Student: The chemical problem here is a surface of mixed character: arginines lie close to aspartate and glutamate, with a tyrosine and small apolar patches among them. A binder has to match each charge with its opposite and still fit closely. The target is a galectin-1-like protein from Dromiciops gliroides, and the binder is a 77-residue minibinder.
Target sequence: MPMKTVFQKLNLQPGEHMKILGDIPPDAKHFRFCLGKDEINFALHFNPRFNAYGDTKLIICTSREDAICFKSQKETHFPFVPGSRVEVGIIFEGSHFTMRLPDGFQFTYPNYLNFNKIDFFGIGGDFNLKMLDFE
Starting binder, our first baseline: DGDERLLYALEELLDNFEEAVSFLAQQFIFELEELANSGGGSREEYRKIFRKFRRKIRRAFRRFFKSVKKIFKKFNR

Here is the predicted structure of the unmutated complex.
């Protein structure tokens, strides 16, 4: 089984920013950024869907507790283009996450699991990571 | 239609669960390797790693079956 891109022991604290630069393949279906405590508990599962699970050009954010997603939130502003290079910002605010999309649009997602820090970051799907930067 | 939506929901659930099991397996192997490479562990140290993995996989499967039931209820199946 191919390994997914995973970062552990991040110790990301409230107020810290992540910048994620990568390439979206021309035939992308969806991709996901997973931030949380460990491999099965994510405070944020950020999932832009070009065409997946019956959704078209829709961002889905969820939480994942013991491998199962819940608290789904939809965002219809979808500034992702297949075949392009994009930068996504994610700010861990503590009580919530702020997503900064490639065109500057921002929205938030609550920290439903109330994690005090983020140790796990995983990337899945149709996204080729080029750079990960922290502020 | 309702059958199509049911299948999409199941597909999403299965894909997410497969990902989580894959992450769990990778972490389990990683922890075993770390202990072995640090000069080897006692029986109890290995047992702790196995217990942690078993607990997480049990919780994941419990939640998975609950979610399957919920999906079939949602689509009246």

Tutor: One caution first: every structure and every binding outcome we discuss is computed, and nothing has been measured. In the starting model, binder helix 1 carries most of the interface. Its Glu12 pairs with the target's Arg49, its Glu19 with the target's Arg32 and Arg64, and its Asp15 hydrogen-bonds to the target's Tyr53. On helix 2, binder Lys56 pairs with the target's Asp38 and Glu39.

Student: Does p.Phe23Ala, on helix 1, raise, lower or preserve binding to the target?

Tutor: It raises it, by a large predicted margin, and this mutant becomes the baseline. Phe23 packs against the target's Val6, Glu39, Phe42 and Phe120, while Ala23 keeps only Glu39. Nearby, binder Asn16 gains a backbone hydrogen bond to the target's Arg64, and binder Glu19 reaches Met1 and Met3. Lost packing can't explain a gain, so the tentative inference is that a smaller side chain lets its neighbours settle better.

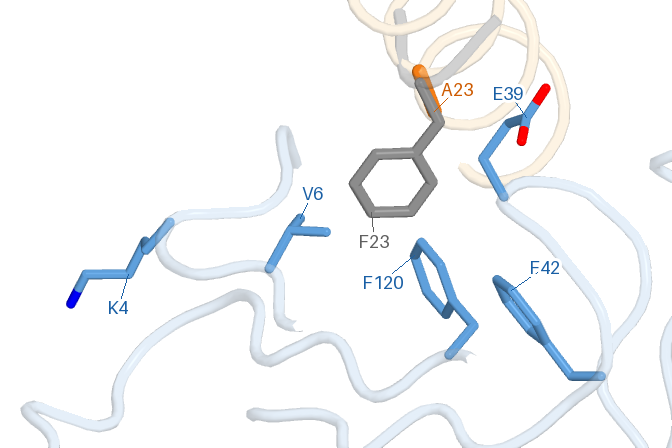
Close-up of p.Phe23Ala, with the old side chain in gray, the new one in orange and target residues Lys4, Val6, Glu39, Phe42 and Phe120 in blue. Here and below, any dashes link polar atoms that lie close in one sampled model; only those that persist from model to model count as bonds in the text.

Student: Does p.Ala60Leu, on helix 2, leave binding unchanged?

Tutor: No, predicted binding goes down, and far down, so the baseline stays. Ala60 only grazes the target's Asp66 and Ala67, and Leu60 only grazes Ala67. Elsewhere, binder Asn16 loses its backbone hydrogen bond to Arg64, Phe17 its packing on Ala67, and Glu19 its contact with Met1. The likely reason is size: leucine seems too bulky for this spot.

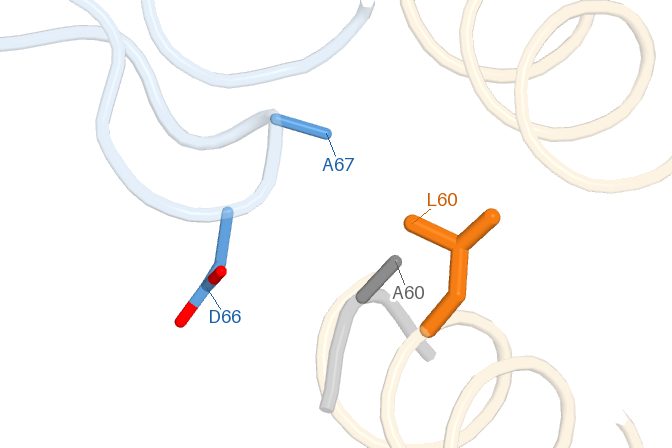
Close-up of p.Ala60Leu beside target residues Asp66 and Ala67.

Student: What happens to binding if we go with p.Glu19Met + p.Leu24Ile + p.Gln27Arg, all on helix 1?

Tutor: It gets much weaker in the prediction, and the baseline holds. Glu19 has a salt bridge with the target's Arg64; Met19 only packs, on Met3 and Arg32. Ile24 keeps Leu24's contact with Ile40 but loses the one with Glu39. Arg27 keeps the hydrogen bond to the target's Gln8 and the packing on Glu39. An uncharged methionine can't pair with arginine, which probably hurts, though the three replacements can't be separated.

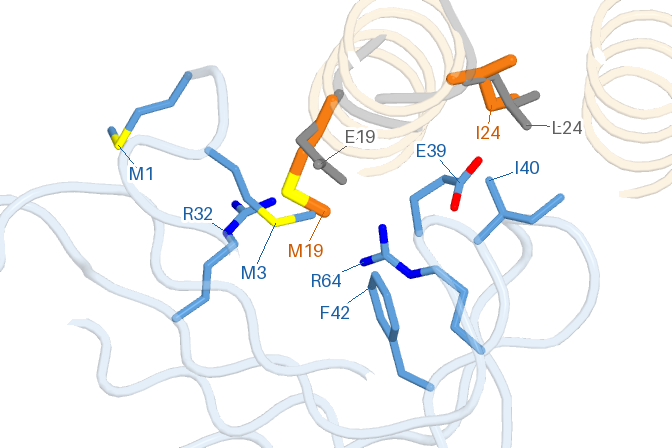
Close-up of p.Glu19Met and p.Leu24Ile, with target residues Met1, Met3, Arg32, Glu39, Ile40, Phe42 and Arg64.

Student: How would you characterise the impact of p.Glu11Leu + p.Ala20Arg + p.Leu24Glu on the bound state?

Tutor: The bound state is strongly destabilised, according to the prediction, and the baseline is kept. The model doesn't settle on a reliable arrangement, so there are no new contacts to read. In the baseline, Glu11 packs on the target's Tyr53, Ala20 on Ala67, and Leu24 on Glu39 and Ile40. One plausible problem is Glu24, which would put a negative charge near the target's own Glu39.

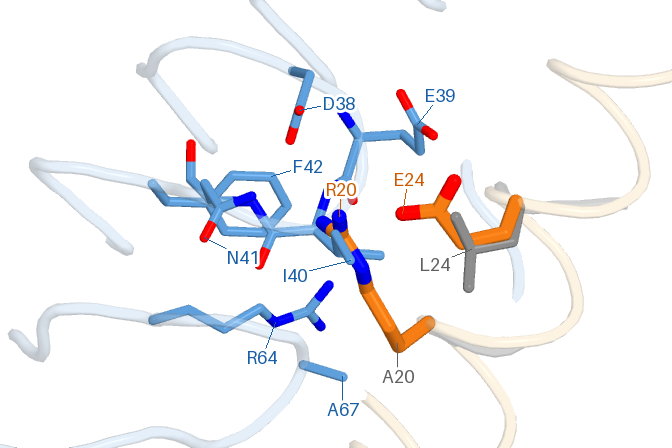
Close-up of p.Ala20Arg and p.Leu24Glu, laid onto the earlier design's pose, with target residues Asp38, Glu39, Ile40, Asn41, Phe42, Arg64 and Ala67.

Student: Does p.Leu6Met + p.Gln27His + p.Phe30Arg raise, lower or preserve binding?

Tutor: Predicted binding rises, plainly, and all three replacements enter the baseline. Gln27 hydrogen-bonds to the target's Gln8 and packs on Glu39. His27 instead packs on Asp38, Glu39 and Ile40 and hydrogen-bonds to Glu39, as does its backbone. Phe30 only brushes Gln8, whereas Arg30 forms a salt bridge with Glu39. Residue 6 has no steady contact either way. The pose also shifts, and binder Lys56 now pairs with the target's Asp66. Adding positive charge beside an acidic patch probably helps, but the trio shares the credit.

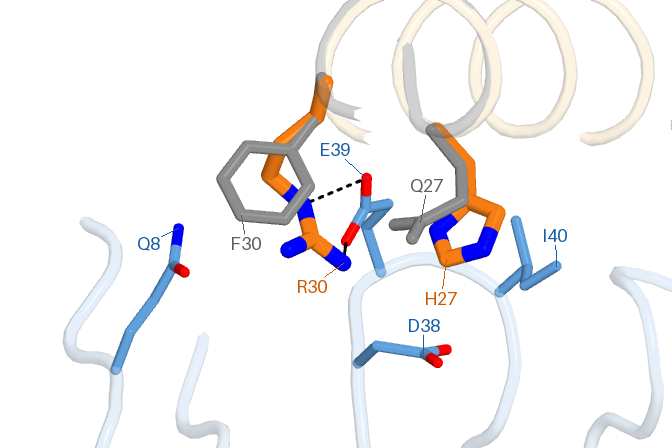
Close-up of p.Gln27His and p.Phe30Arg, with the old binder laid onto the new pose and target residues Gln8, Asp38, Glu39 and Ile40.

Student: Does p.His27Gln, on its own, leave binding unchanged?

Tutor: No, predicted binding goes down, so His27 stays in the baseline. Gln27 returns to the target's Gln8 and Glu39, giving up the contacts with Asp38 and Ile40 and both hydrogen bonds to Glu39. Binder Leu24 also loses Ala67, while Lys56 gains Ile40. Because this is a single replacement, it isolates the position: histidine appears to suit this acidic edge better than glutamine.

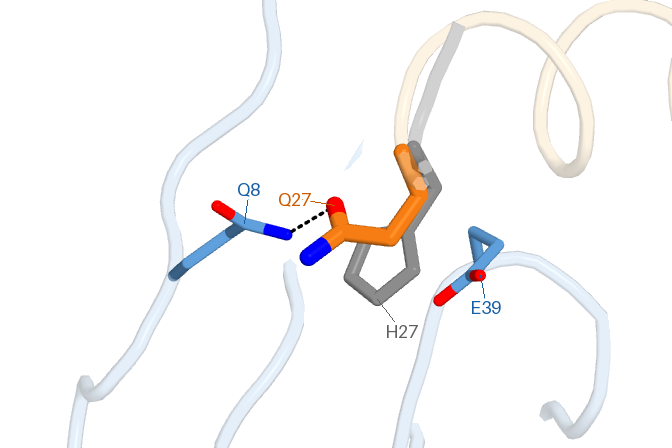
Close-up of p.His27Gln, with the old binder laid onto the new pose and target residues Gln8 and Glu39.

Student: What happens to binding if we go with p.Glu11Phe + p.Asp15Trp + p.His27Tyr?

Tutor: It is predicted to get much weaker, and the baseline is unchanged. Phe11 loses Glu11's contact with the target's Tyr53. Trp15 still packs on Tyr53, but without Asp15's hydrogen bond. Tyr27 packs on Asp38 and Ile40 yet makes no hydrogen bond to Glu39. Fewer polar links probably matter, though we can't say which replacement costs most.

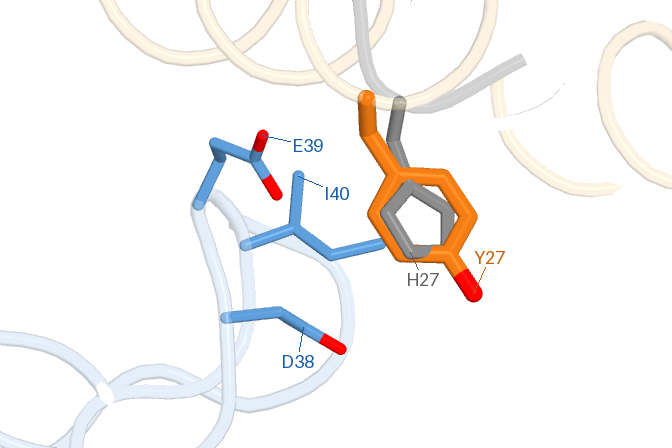
Close-up of p.His27Tyr, with target residues Asp38, Glu39 and Ile40.

Student: How would you characterise the impact of p.Lys48Glu, on helix 2, on the bound state?

Tutor: The bound state is essentially unaltered in the prediction, and the baseline keeps Lys48. Neither side chain has a steady contact with the target, so even a reversed charge seems to matter little here.

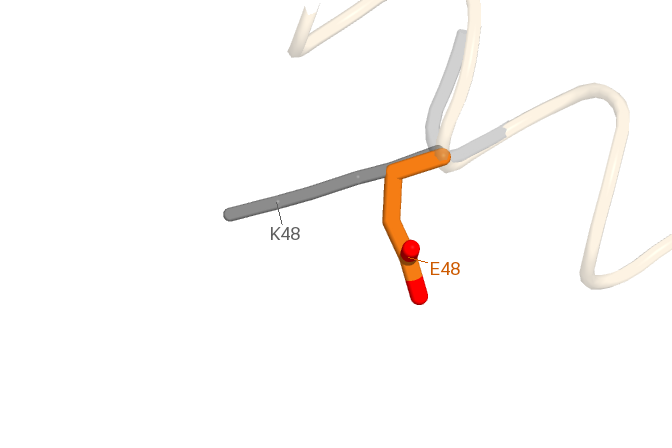
Close-up of p.Lys48Glu, where no target residue is close enough to be drawn.

Student: Does p.Tyr8Asn + p.Asn16Gln + p.Arg63His raise, lower or preserve binding?

Tutor: It raises it, plainly though not hugely, in the prediction, and all three replacements join the baseline. Asn8 packs on the target's Tyr53 and Gly54, just as Tyr8 does. Gln16 packs on Cys69, where Asn16 merely grazes Cys69 and Arg64. His63 keeps Arg63's packing on Ile68. Elsewhere, binder Arg59 gains a salt bridge with the target's Asp66, while His27 loses its backbone hydrogen bond to Glu39. The new charge pair may contribute, but no single replacement can claim the gain.

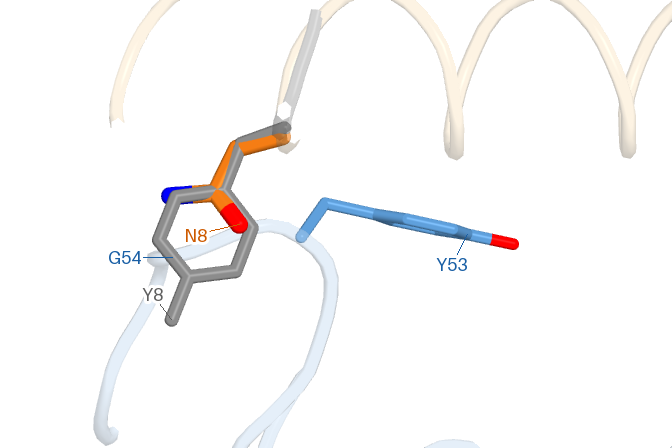
Close-up of p.Tyr8Asn, with target residues Tyr53 and Gly54.

Student: Does p.Glu12Ile + p.Asp15Asn + p.Ala20Lys leave binding unchanged?

Tutor: No, predicted binding drops sharply, and the baseline stays. Again the model gives no dependable pose. What is at stake is Glu12's salt bridge with the target's Arg49, Asp15's hydrogen bond to Tyr53 and Ala20's packing on Ala67. Isoleucine can't pair with arginine, which is a likely part of the loss.

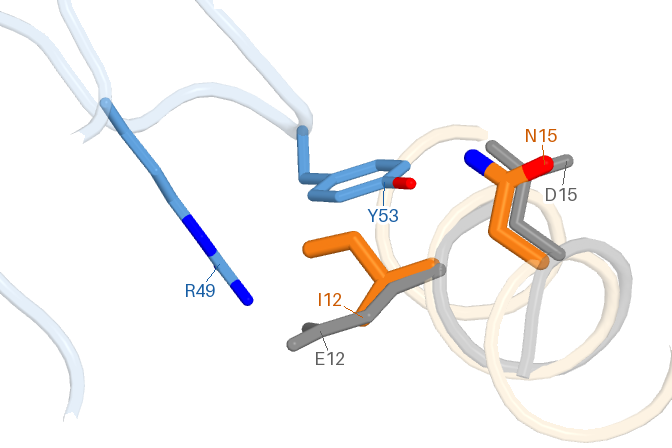
Close-up of p.Glu12Ile and p.Asp15Asn, laid onto the earlier design's pose, with target residues Arg49 and Tyr53.

Student: What happens to binding if we go with p.Arg77Gln, at the binder's C-terminal end?

Tutor: Nothing much; it is predicted to stay roughly the same, and the baseline keeps Arg77. Neither residue makes steady contact with the target, which fits the flat result.

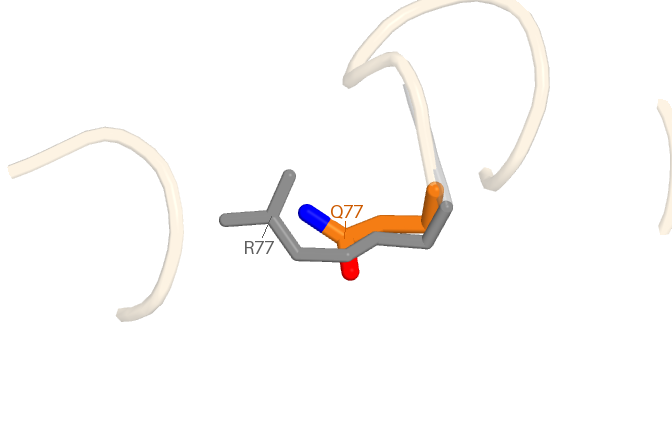
Close-up of p.Arg77Gln, where no target residue is close enough to be drawn.

Student: How would you characterise the impact of p.Glu12Phe + p.Ala23Met + p.His27Asn on the bound state?

Tutor: The bound state is predicted to be destabilised, and the baseline remains. Phe12 packs on the target's His45, Arg49, Tyr53 and Cys69, but Glu12's salt bridge with Arg49 is gone. Met23 gains packing on Pro2, Met3, Glu39 and Phe120. Asn27 keeps a hydrogen bond to Glu39 but loses Asp38 and Ile40. The pose shifts too. More packing evidently doesn't compensate, and the missing charge pair is one likely reason.

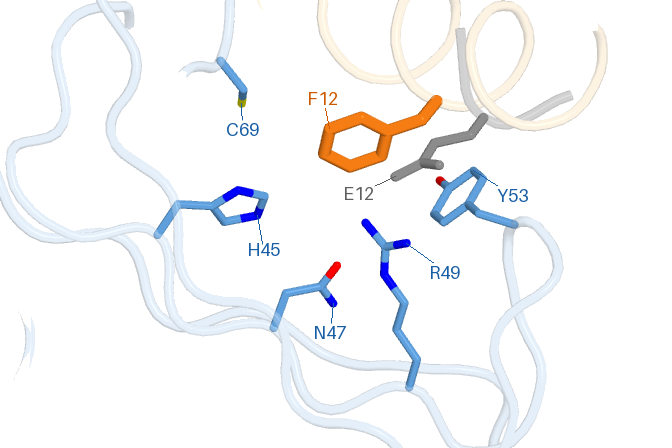
Close-up of p.Glu12Phe, with target residues His45, Asn47, Arg49, Tyr53 and Cys69.

Student: Does p.Glu11Gln + p.Leu24Ile + p.Arg59Lys raise, lower or preserve binding?

Tutor: It roughly preserves it, by prediction, and the baseline is not replaced. Gln11 still packs on the target's Tyr53. Ile24 keeps Ala67 but loses Ile40, which binder Lys56 now touches. Lys59 keeps its packing on Ile68 without Arg59's salt bridge to Asp66. These replacements are close in size or polarity, which may be why the group is tolerated.

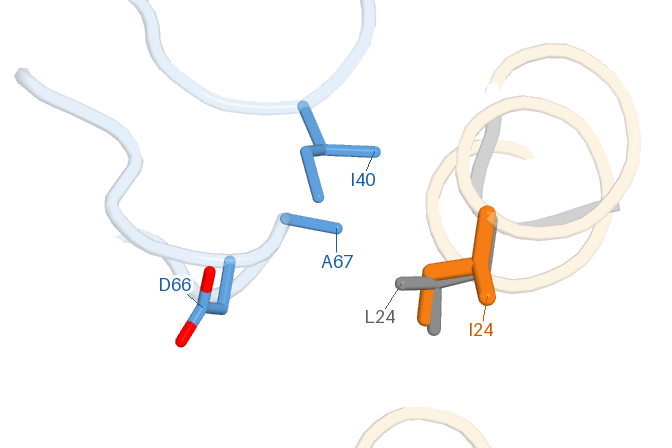
Close-up of p.Leu24Ile, with target residues Ile40, Asp66 and Ala67.

Student: Does p.Glu19Asp + p.Ala20Gly + p.Glu34Asp leave binding unchanged?

Tutor: Yes, about unchanged in the prediction, so the baseline stands. Asp19 keeps the salt bridges with the target's Arg32 and Arg64, but loses Glu19's hydrogen bond to the backbone of Met1. Gly20 only skims Arg64 and Ala67, and residue 34 touches nothing steadily. Keeping the negative charge at 19 probably preserves what matters most there.

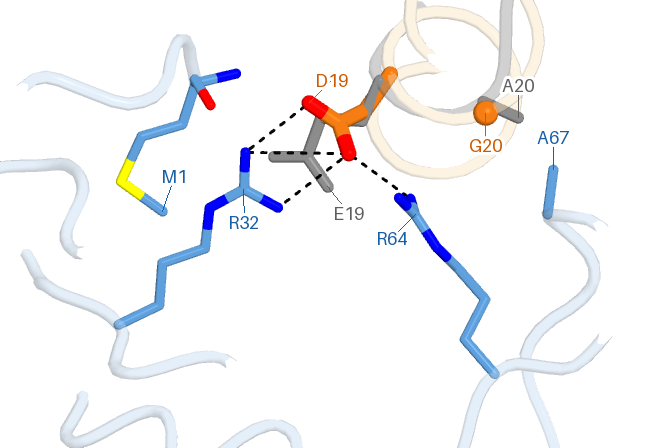
Close-up of p.Glu19Asp and p.Ala20Gly, with target residues Met1, Arg32, Arg64 and Ala67.

Student: What happens to binding if we go with p.Glu19Asp + p.Ala25His + p.Gln26Ile?

Tutor: Nothing really; it's predicted to be about the same, and the baseline is kept. Asp19 again holds both arginines. Residue 25 has no steady contact before or after, and Ile26 packs on the target's Glu39, which Gln26 only grazes. That extra apolar contact with a charged residue seems to add little.

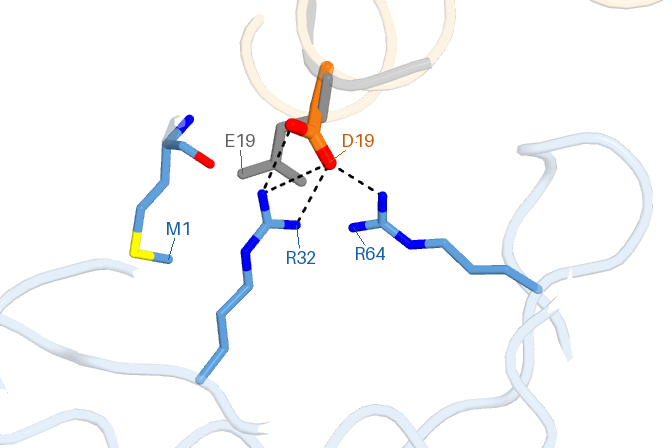
Close-up of p.Glu19Asp, with target residues Met1, Arg32 and Arg64.

Student: How would you characterise the impact of p.Asp15Met + p.His27Ile + p.Arg30Gln on the bound state?

Tutor: The bound state is predicted to be strongly destabilised, and the baseline stays. Met15 packs on the target's Tyr53 without Asp15's hydrogen bond. Ile27 packs on Glu39 and Ile40 but can't hydrogen-bond to Glu39 through its side chain. Gln30 barely meets Glu39, losing Arg30's salt bridge. Replacing polar and charged partners with neutral ones is the likely fault, shared among the three.

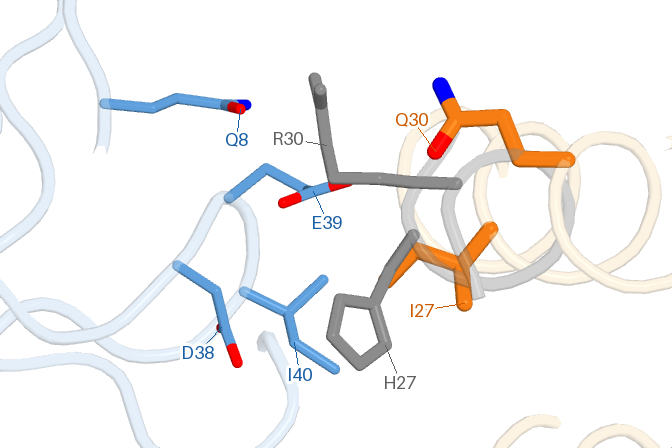
Close-up of p.His27Ile and p.Arg30Gln, with target residues Gln8, Asp38, Glu39 and Ile40.

Student: So which design is the overall best?

Tutor: The mutant that brought in p.Tyr8Asn + p.Asn16Gln + p.Arg63His, on top of p.Phe23Ala and p.Leu6Met + p.Gln27His + p.Phe30Arg. It is predicted to bind far better than the starting design.
Best design: DGDERMLNALEELLDQFEEAVSALAQHFIRELEELANSGGGSREEYRKIFRKFRRKIRRAFRHFFKSVKKIFKKFNR

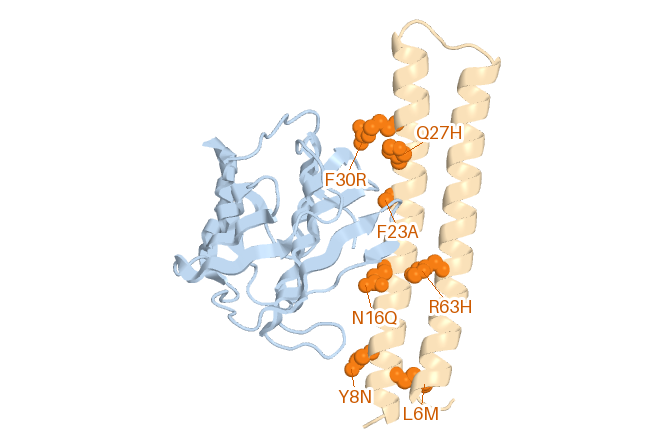
The whole final complex, with the target in pale blue, the binder in pale orange and the side chains that differ from the start as orange spheres.

Student: What does this target want from a binder?

Tutor: The predictions favor matched charges on a closely fitted helix. Facing the target's arginines, binder positions 12 and 19 want acids: aspartate is tolerated at 19, while the neutral replacements at either position all fall in weakened groups. Position 15 favors aspartate beside Tyr53, since asparagine, tryptophan and methionine all appear in much weaker groups.

Facing the target's Asp38 and Glu39, histidine at 27 has the clearest support, because glutamine alone weakens predicted binding. Arginine at 30 looks useful beside Glu39, though it was never tested alone. Lys56 and Arg59 both pair with Asp66 in the best model; lysine at 59 is tolerated within a group, and 56 was never varied.

Near Ala67, keep position 20 small: glycine passes, while arginine and lysine occur only in failed groups. Position 24 suits an apolar side chain, with leucine the safer choice, as isoleucine has a mixed record in groups. Alanine is clearly favored over phenylalanine at 23 and over leucine at 60. Avoid bulk at those two sites, acids next to Glu39, and trading a charge pair for apolar packing. Positions 48 and 77, which lie away from the target, offer little to gain.